Researcher: Which surface does this nanobody cover on its target, an OmpA family protein from Sphingomonas?

Target: MLTSFLALLASAQAAAPPAPMMIFFDSGGREIRREWEPVLDEAAKTAAGGTRLRITGHSDRPGSAAVNRRFALGRAQVVADALVARGVPRAALTVVSEGEDNPFVPTADGVREIQNRRVDILPE

Starting nanobody: EVQLQASGGGLVQAGGSLRLSCAASGSIDKIIFMAWYRQSPGKERELVAKSFFGKTDYADSVKGRFTISNDAAKNTVDLQMNSLKPEDTAVYYCNAIFTVTIGGRLFTAIVWGQGTQVTVSS

This is the structural model for those sequences.
């Protein structure tokens, strides 16, 4: 059966990067709301198949860029800890922060934006 | 795939009312966030009203005049706009964050609707 080669051709045509799984946060918060647990379960299933995960923290713009980089890292770390609690080896996780850089919705400085308060979980 | 379709814009006199509707089509598991943004010429897009995990919030400029609501049975998010002012003139965009299952796998998605023009004349 050559169906796997046809799937490769289809994926080459799509050329788009994999869509990240995303978790969004309250203003000033690092707590993962329970409604995101299905996303964490899905990420853990992906990692159980041997896939590494890149966990990238993001923030909106209230606060300084330096504070926001550290805060976004803290969000990514909380997500990583939740995946480890689900059985994902920490060695399978890369935890990074982009702070307020690469916003999903560009805003003026100091502006709250929920879509920028997120952690992306992307297979590597 | 899920699409958002915004409707209900138009021309209205100051003091009047409009109801915007944002209909979601397609198969979605759960809607987490719904919002209305607006953009006037020469200005950045601004949040007008939002619902995040059921908690609503409004821009100061529309508080008391606009109401966001959702109907889970119809998969719509509506914006009731009362006591309209010329400064409310803008293109209004709906936006949602939701989860969707495709091929047995769960994804999160952010989707924007097409804009709908609201024009408030003096």

Modeller: It covers a strand carrying Met22 and Phe24, a helical stretch from Glu35 to Thr46, and a patch around Ile114 and Gln115. Numbering is sequential along each chain, without an antibody scheme. Every structure and effect here is a prediction, and none rests on a binding measurement.

Researcher: What does F52L do in the binder's CDR2?

Modeller: It is predicted to be tolerated, leaving the baseline, the best design so far, unchanged. Phe52 lies against the target's Asp26 and Ile114, whereas leucine keeps only Ile114. The aromatic ring seems dispensable.

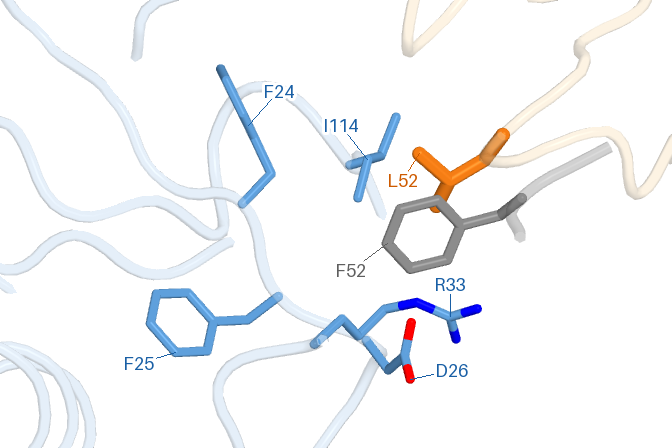
F52L near the target's Asp26 and Ile114, with the old side chain gray, the new one orange and target residues blue. These views use one predicted model apiece and draw its polar contacts as dashes; the description keeps to bonds found in a majority of the models.

Researcher: And T108Q, in CDR3?

Modeller: It is predicted to strengthen binding and becomes the baseline. Like threonine, glutamine hydrogen-bonds to the backbone of the target's Met22, but its side chain rests against Met21 instead of Met22. The binder's Leu106 also gains a backbone hydrogen bond to the target's Glu42, so the longer residue may seat the loop better.

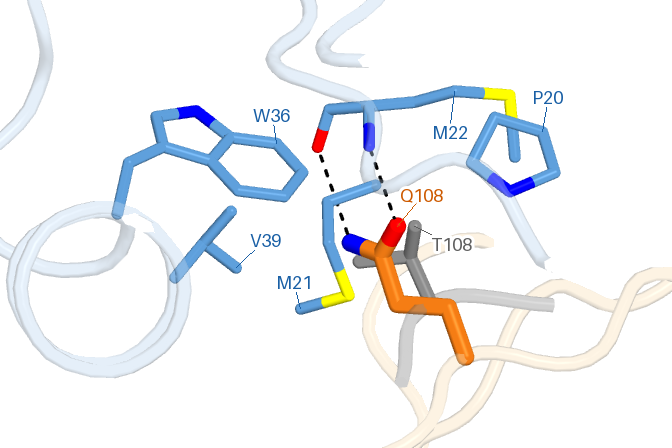
T108Q beside the target's Met21 and Met22.

Researcher: What about F33Y, in CDR1?

Modeller: Predicted binding is about the same, so Phe33 stays. Either ring sits against the target's Ile114 and Gln115, and the added hydroxyl finds no hydrogen-bond partner there.

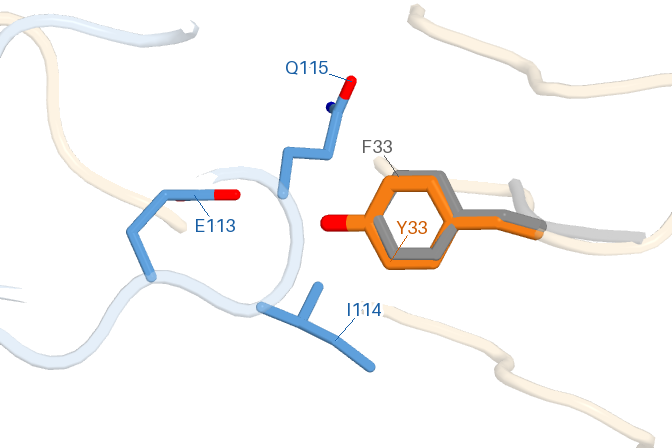
F33Y with the target's Glu113, Ile114 and Gln115.

Researcher: How does F52I fare?

Modeller: It is predicted to be neutral and is not kept. In this baseline Phe52 touches the target's Phe24, Trp36 and Ile114. Isoleucine gives up Trp36 but retains the others, suggesting again that a smaller hydrophobic residue suffices.

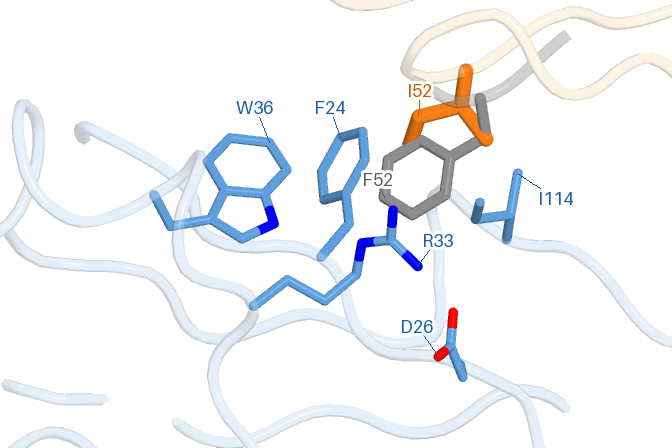
F52I among the target's Phe24, Trp36 and Ile114.

Researcher: What happens with R105Y, in CDR3?

Modeller: This variant is expected to be a weaker binder and is dropped. Arg105 forms a salt bridge with the target's Glu42, which uncharged tyrosine cannot replace. That is a plausible cause, though the variant's placement is too uncertain to describe its contacts.

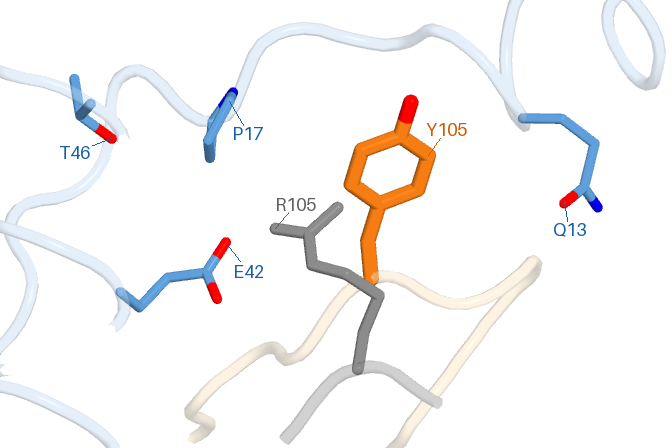
R105Y with the target's Glu42 and Thr46.

Researcher: And T99L, in the same loop?

Modeller: It is predicted to be advantageous and joins the baseline. Thr99 has no consistent contact with the target, while leucine just grazes Val39. A greasier side chain may suit that hydrophobic spot, but the binder's Leu106 loses its own contact with Val39, so the explanation is incomplete.

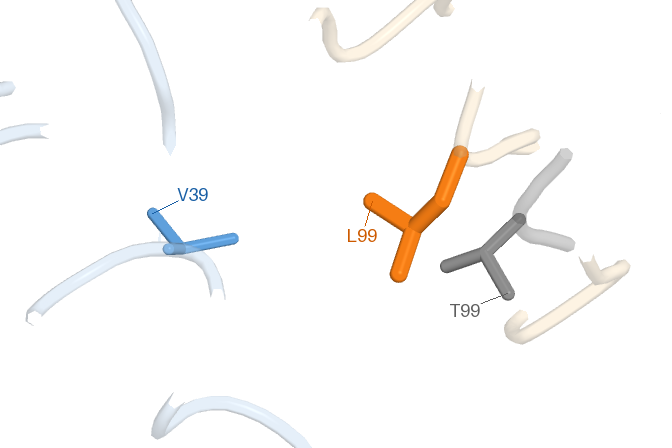
T99L near the target's Val39.

Researcher: What does F107P do to CDR3?

Modeller: The mutation is predicted to weaken binding, so Phe107 remains. Phenylalanine only brushes the target's Met21, whereas proline nestles against Pro38, Val39 and Glu42. However, the binder shifts, and its Gly104 loses a backbone hydrogen bond to the target's Lys45. Proline's constrained backbone may cost more than the new contacts return.

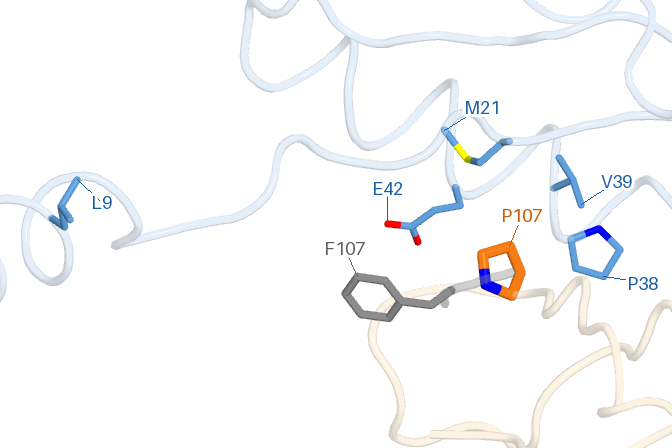
F107P with the target's Met21, Pro38, Val39 and Glu42.

Researcher: How about F53Y, in CDR2?

Modeller: It is predicted to be damaging and is set aside. Phe53 leans on the target's Glu35 and Trp36, and tyrosine keeps only Glu35. The binder moves, and its framework Tyr37 loses a hydrogen bond to the target's Gln115. The hydroxyl seems hard to accommodate in this setting.

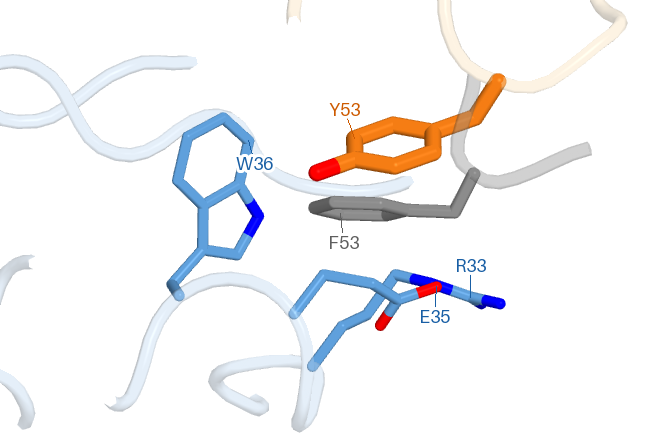
F53Y beside the target's Arg33, Glu35 and Trp36.

Researcher: What if F52I and F53Y are combined?

Modeller: The pair is predicted to strengthen binding, and both are carried forward. Ile52 keeps only the target's Ile114, giving up Phe24, Arg33 and Trp36. Tyr53 now lies along Arg33 and Glu35 and hydrogen-bonds to Trp36, which the binder's Ile97 also reaches. Neither mutation helps alone in its earlier variant, so shrinking residue 52 may give the tyrosine room to settle.

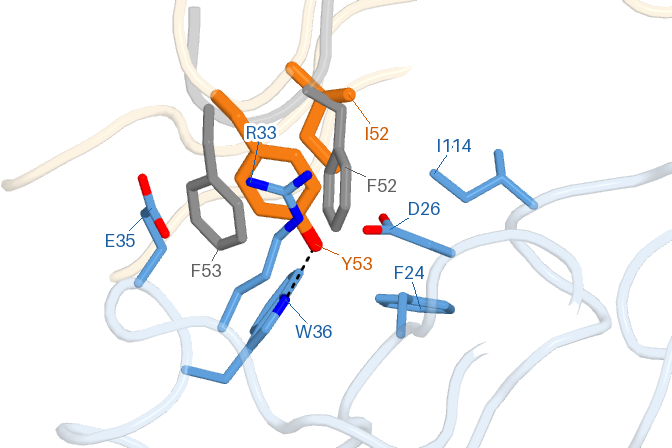
F52I and F53Y with the target's Arg33, Glu35, Trp36 and Ile114.

Researcher: What does R105S do?

Modeller: It is predicted to weaken binding greatly, so the baseline stands. Here Arg105 has both its salt bridge to the target's Glu42 and a hydrogen bond to Thr46. Serine makes neither and hardly reaches Glu42. Together with the tyrosine variant, this suggests a need for both length and positive charge.

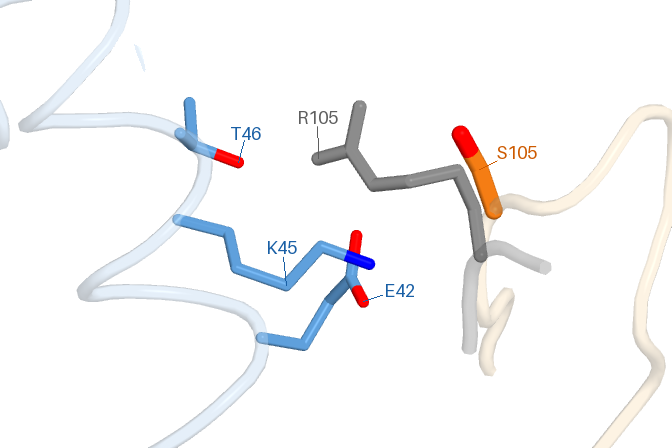
R105S facing the target's Glu42, Lys45 and Thr46.

Researcher: And Y53D?

Modeller: A much weaker binder is expected, and Tyr53 stays. Aspartate gains a salt bridge with the target's Arg33, but brings a negative charge close to Glu35 and lacks tyrosine's hydrogen bond to Trp36. With opposite charges side by side on the target, pairing with one apparently risks repelling the other.

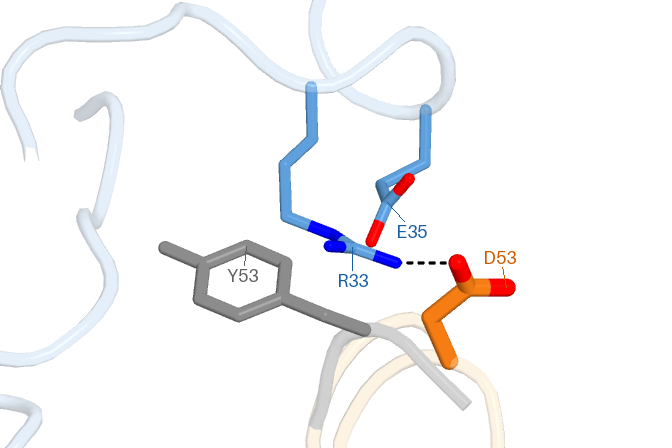
Y53D near the target's Arg33 and Glu35, with the old binder laid onto the new pose.

Researcher: What does F33Y do on the present baseline?

Modeller: This time it is predicted to be advantageous and is adopted. Both rings still meet the target's Ile114 and Gln115, so the contacts do not explain the gain. The baseline has since changed at positions 52, 53 and 99, and the effect appears to depend on that context.

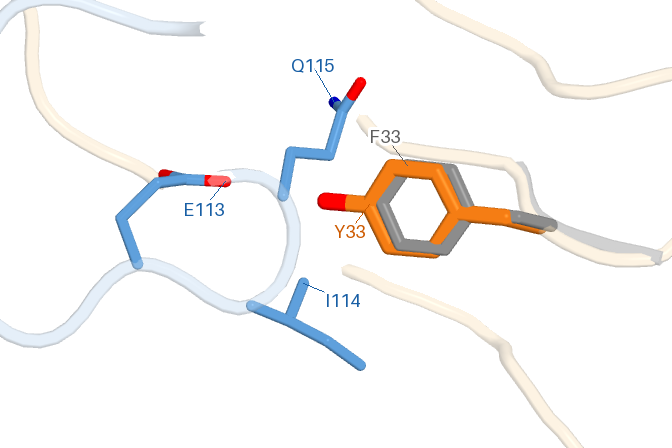
F33Y alongside the target's Ile114 and Gln115.

Researcher: How does Y53A fare?

Modeller: It is predicted to be severely damaging and is discarded. Alanine still touches the target's Glu35, but loses the contact with Arg33 and the hydrogen bond to Trp36. The binder's Ile97 also loses Trp36, as it does with aspartate. Since alanine is uncharged, losing the tyrosine seems costly even without repulsion.

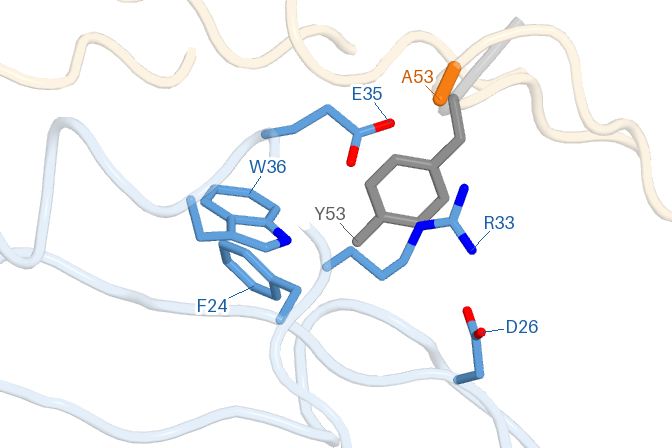
Y53A with the target's Arg33, Glu35 and Trp36.

Researcher: What about I32L in CDR1 together with Y53T?

Modeller: This variant is expected to be a far weaker binder, and neither mutation is kept. Leu32 rests on the target's Trp36 as isoleucine does. Thr53 retains only Glu35, and the binder's Ile52 comes away from the target's Ile114. The other small residues at 53 make threonine the likelier cause, but this variant cannot separate the two mutations.

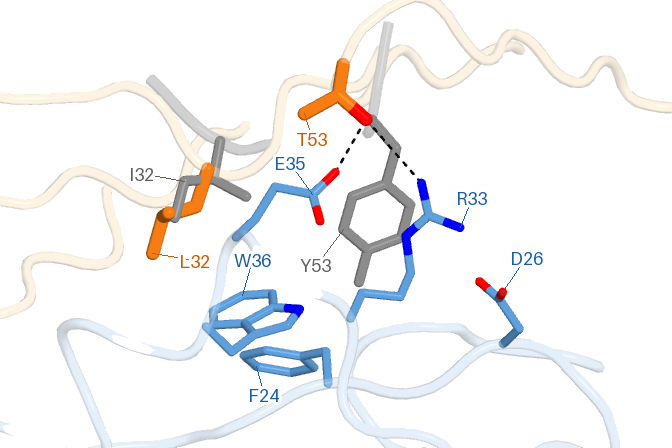
I32L and Y53T near the target's Arg33, Glu35 and Trp36.

Researcher: And F98A, in CDR3?

Modeller: It is predicted to strengthen binding and enters the baseline. Neither phenylalanine nor alanine makes a lasting contact with the target. The neighbouring Leu99 now meets the target's Pro38, although the binder's Lys30 comes near the like-charged Arg34. Removing the bulky ring may let the loop settle differently, but the contacts leave the cause open.

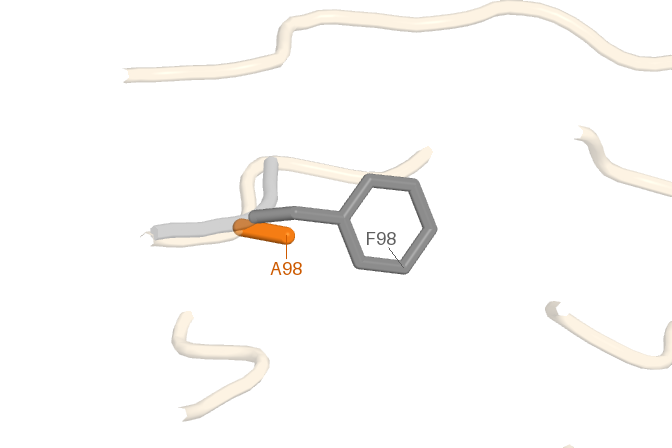
F98A, with no target residue close enough to be drawn.

Researcher: Which design comes out best overall?

Modeller: The one carrying F33Y, F52I, F53Y, F98A, T99L and T108Q. It is expected to be a far stronger binder than the starting nanobody, and its interface is modelled with confidence.

Final nanobody: EVQLQASGGGLVQAGGSLRLSCAASGSIDKIIYMAWYRQSPGKERELVAKSIYGKTDYADSVKGRFTISNDAAKNTVDLQMNSLKPEDTAVYYCNAIALVTIGGRLFQAIVWGQGTQVTVSS

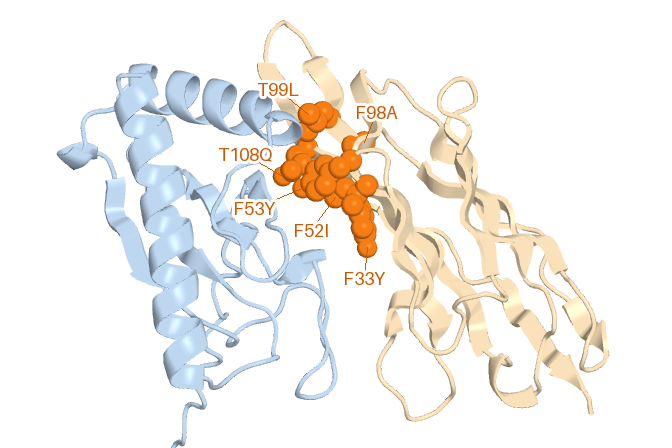
The final complex, with the target pale blue, the binder pale orange and side chains that differ from the start as orange spheres.

Researcher: What does this target want from a binder?

Modeller: The predictions favor a long, positive arginine at binder position 105, reaching the target's Glu42 and Thr46. They also favor tyrosine at 53, spanning the target's Arg33 and Glu35 and hydrogen-bonding to Trp36, when the smaller isoleucine sits at 52. Glutamine suits 108, by the target's Met22 backbone, and leucine suits 99, by Pro38. Alanine is preferred to phenylalanine at 98, and in this context tyrosine is preferred at 33, against the target's Ile114 and Gln115.

The binder's Ile32, Ile97, Leu106 and Ile110 supply hydrophobic contact, while its Tyr37 and Asn95 hydrogen-bond to the target's Gln115, though no variant tests these positions individually. The predictions argue against small or acidic residues at 53, tyrosine at 53 beside Phe52, serine or tyrosine at 105, and proline at 107.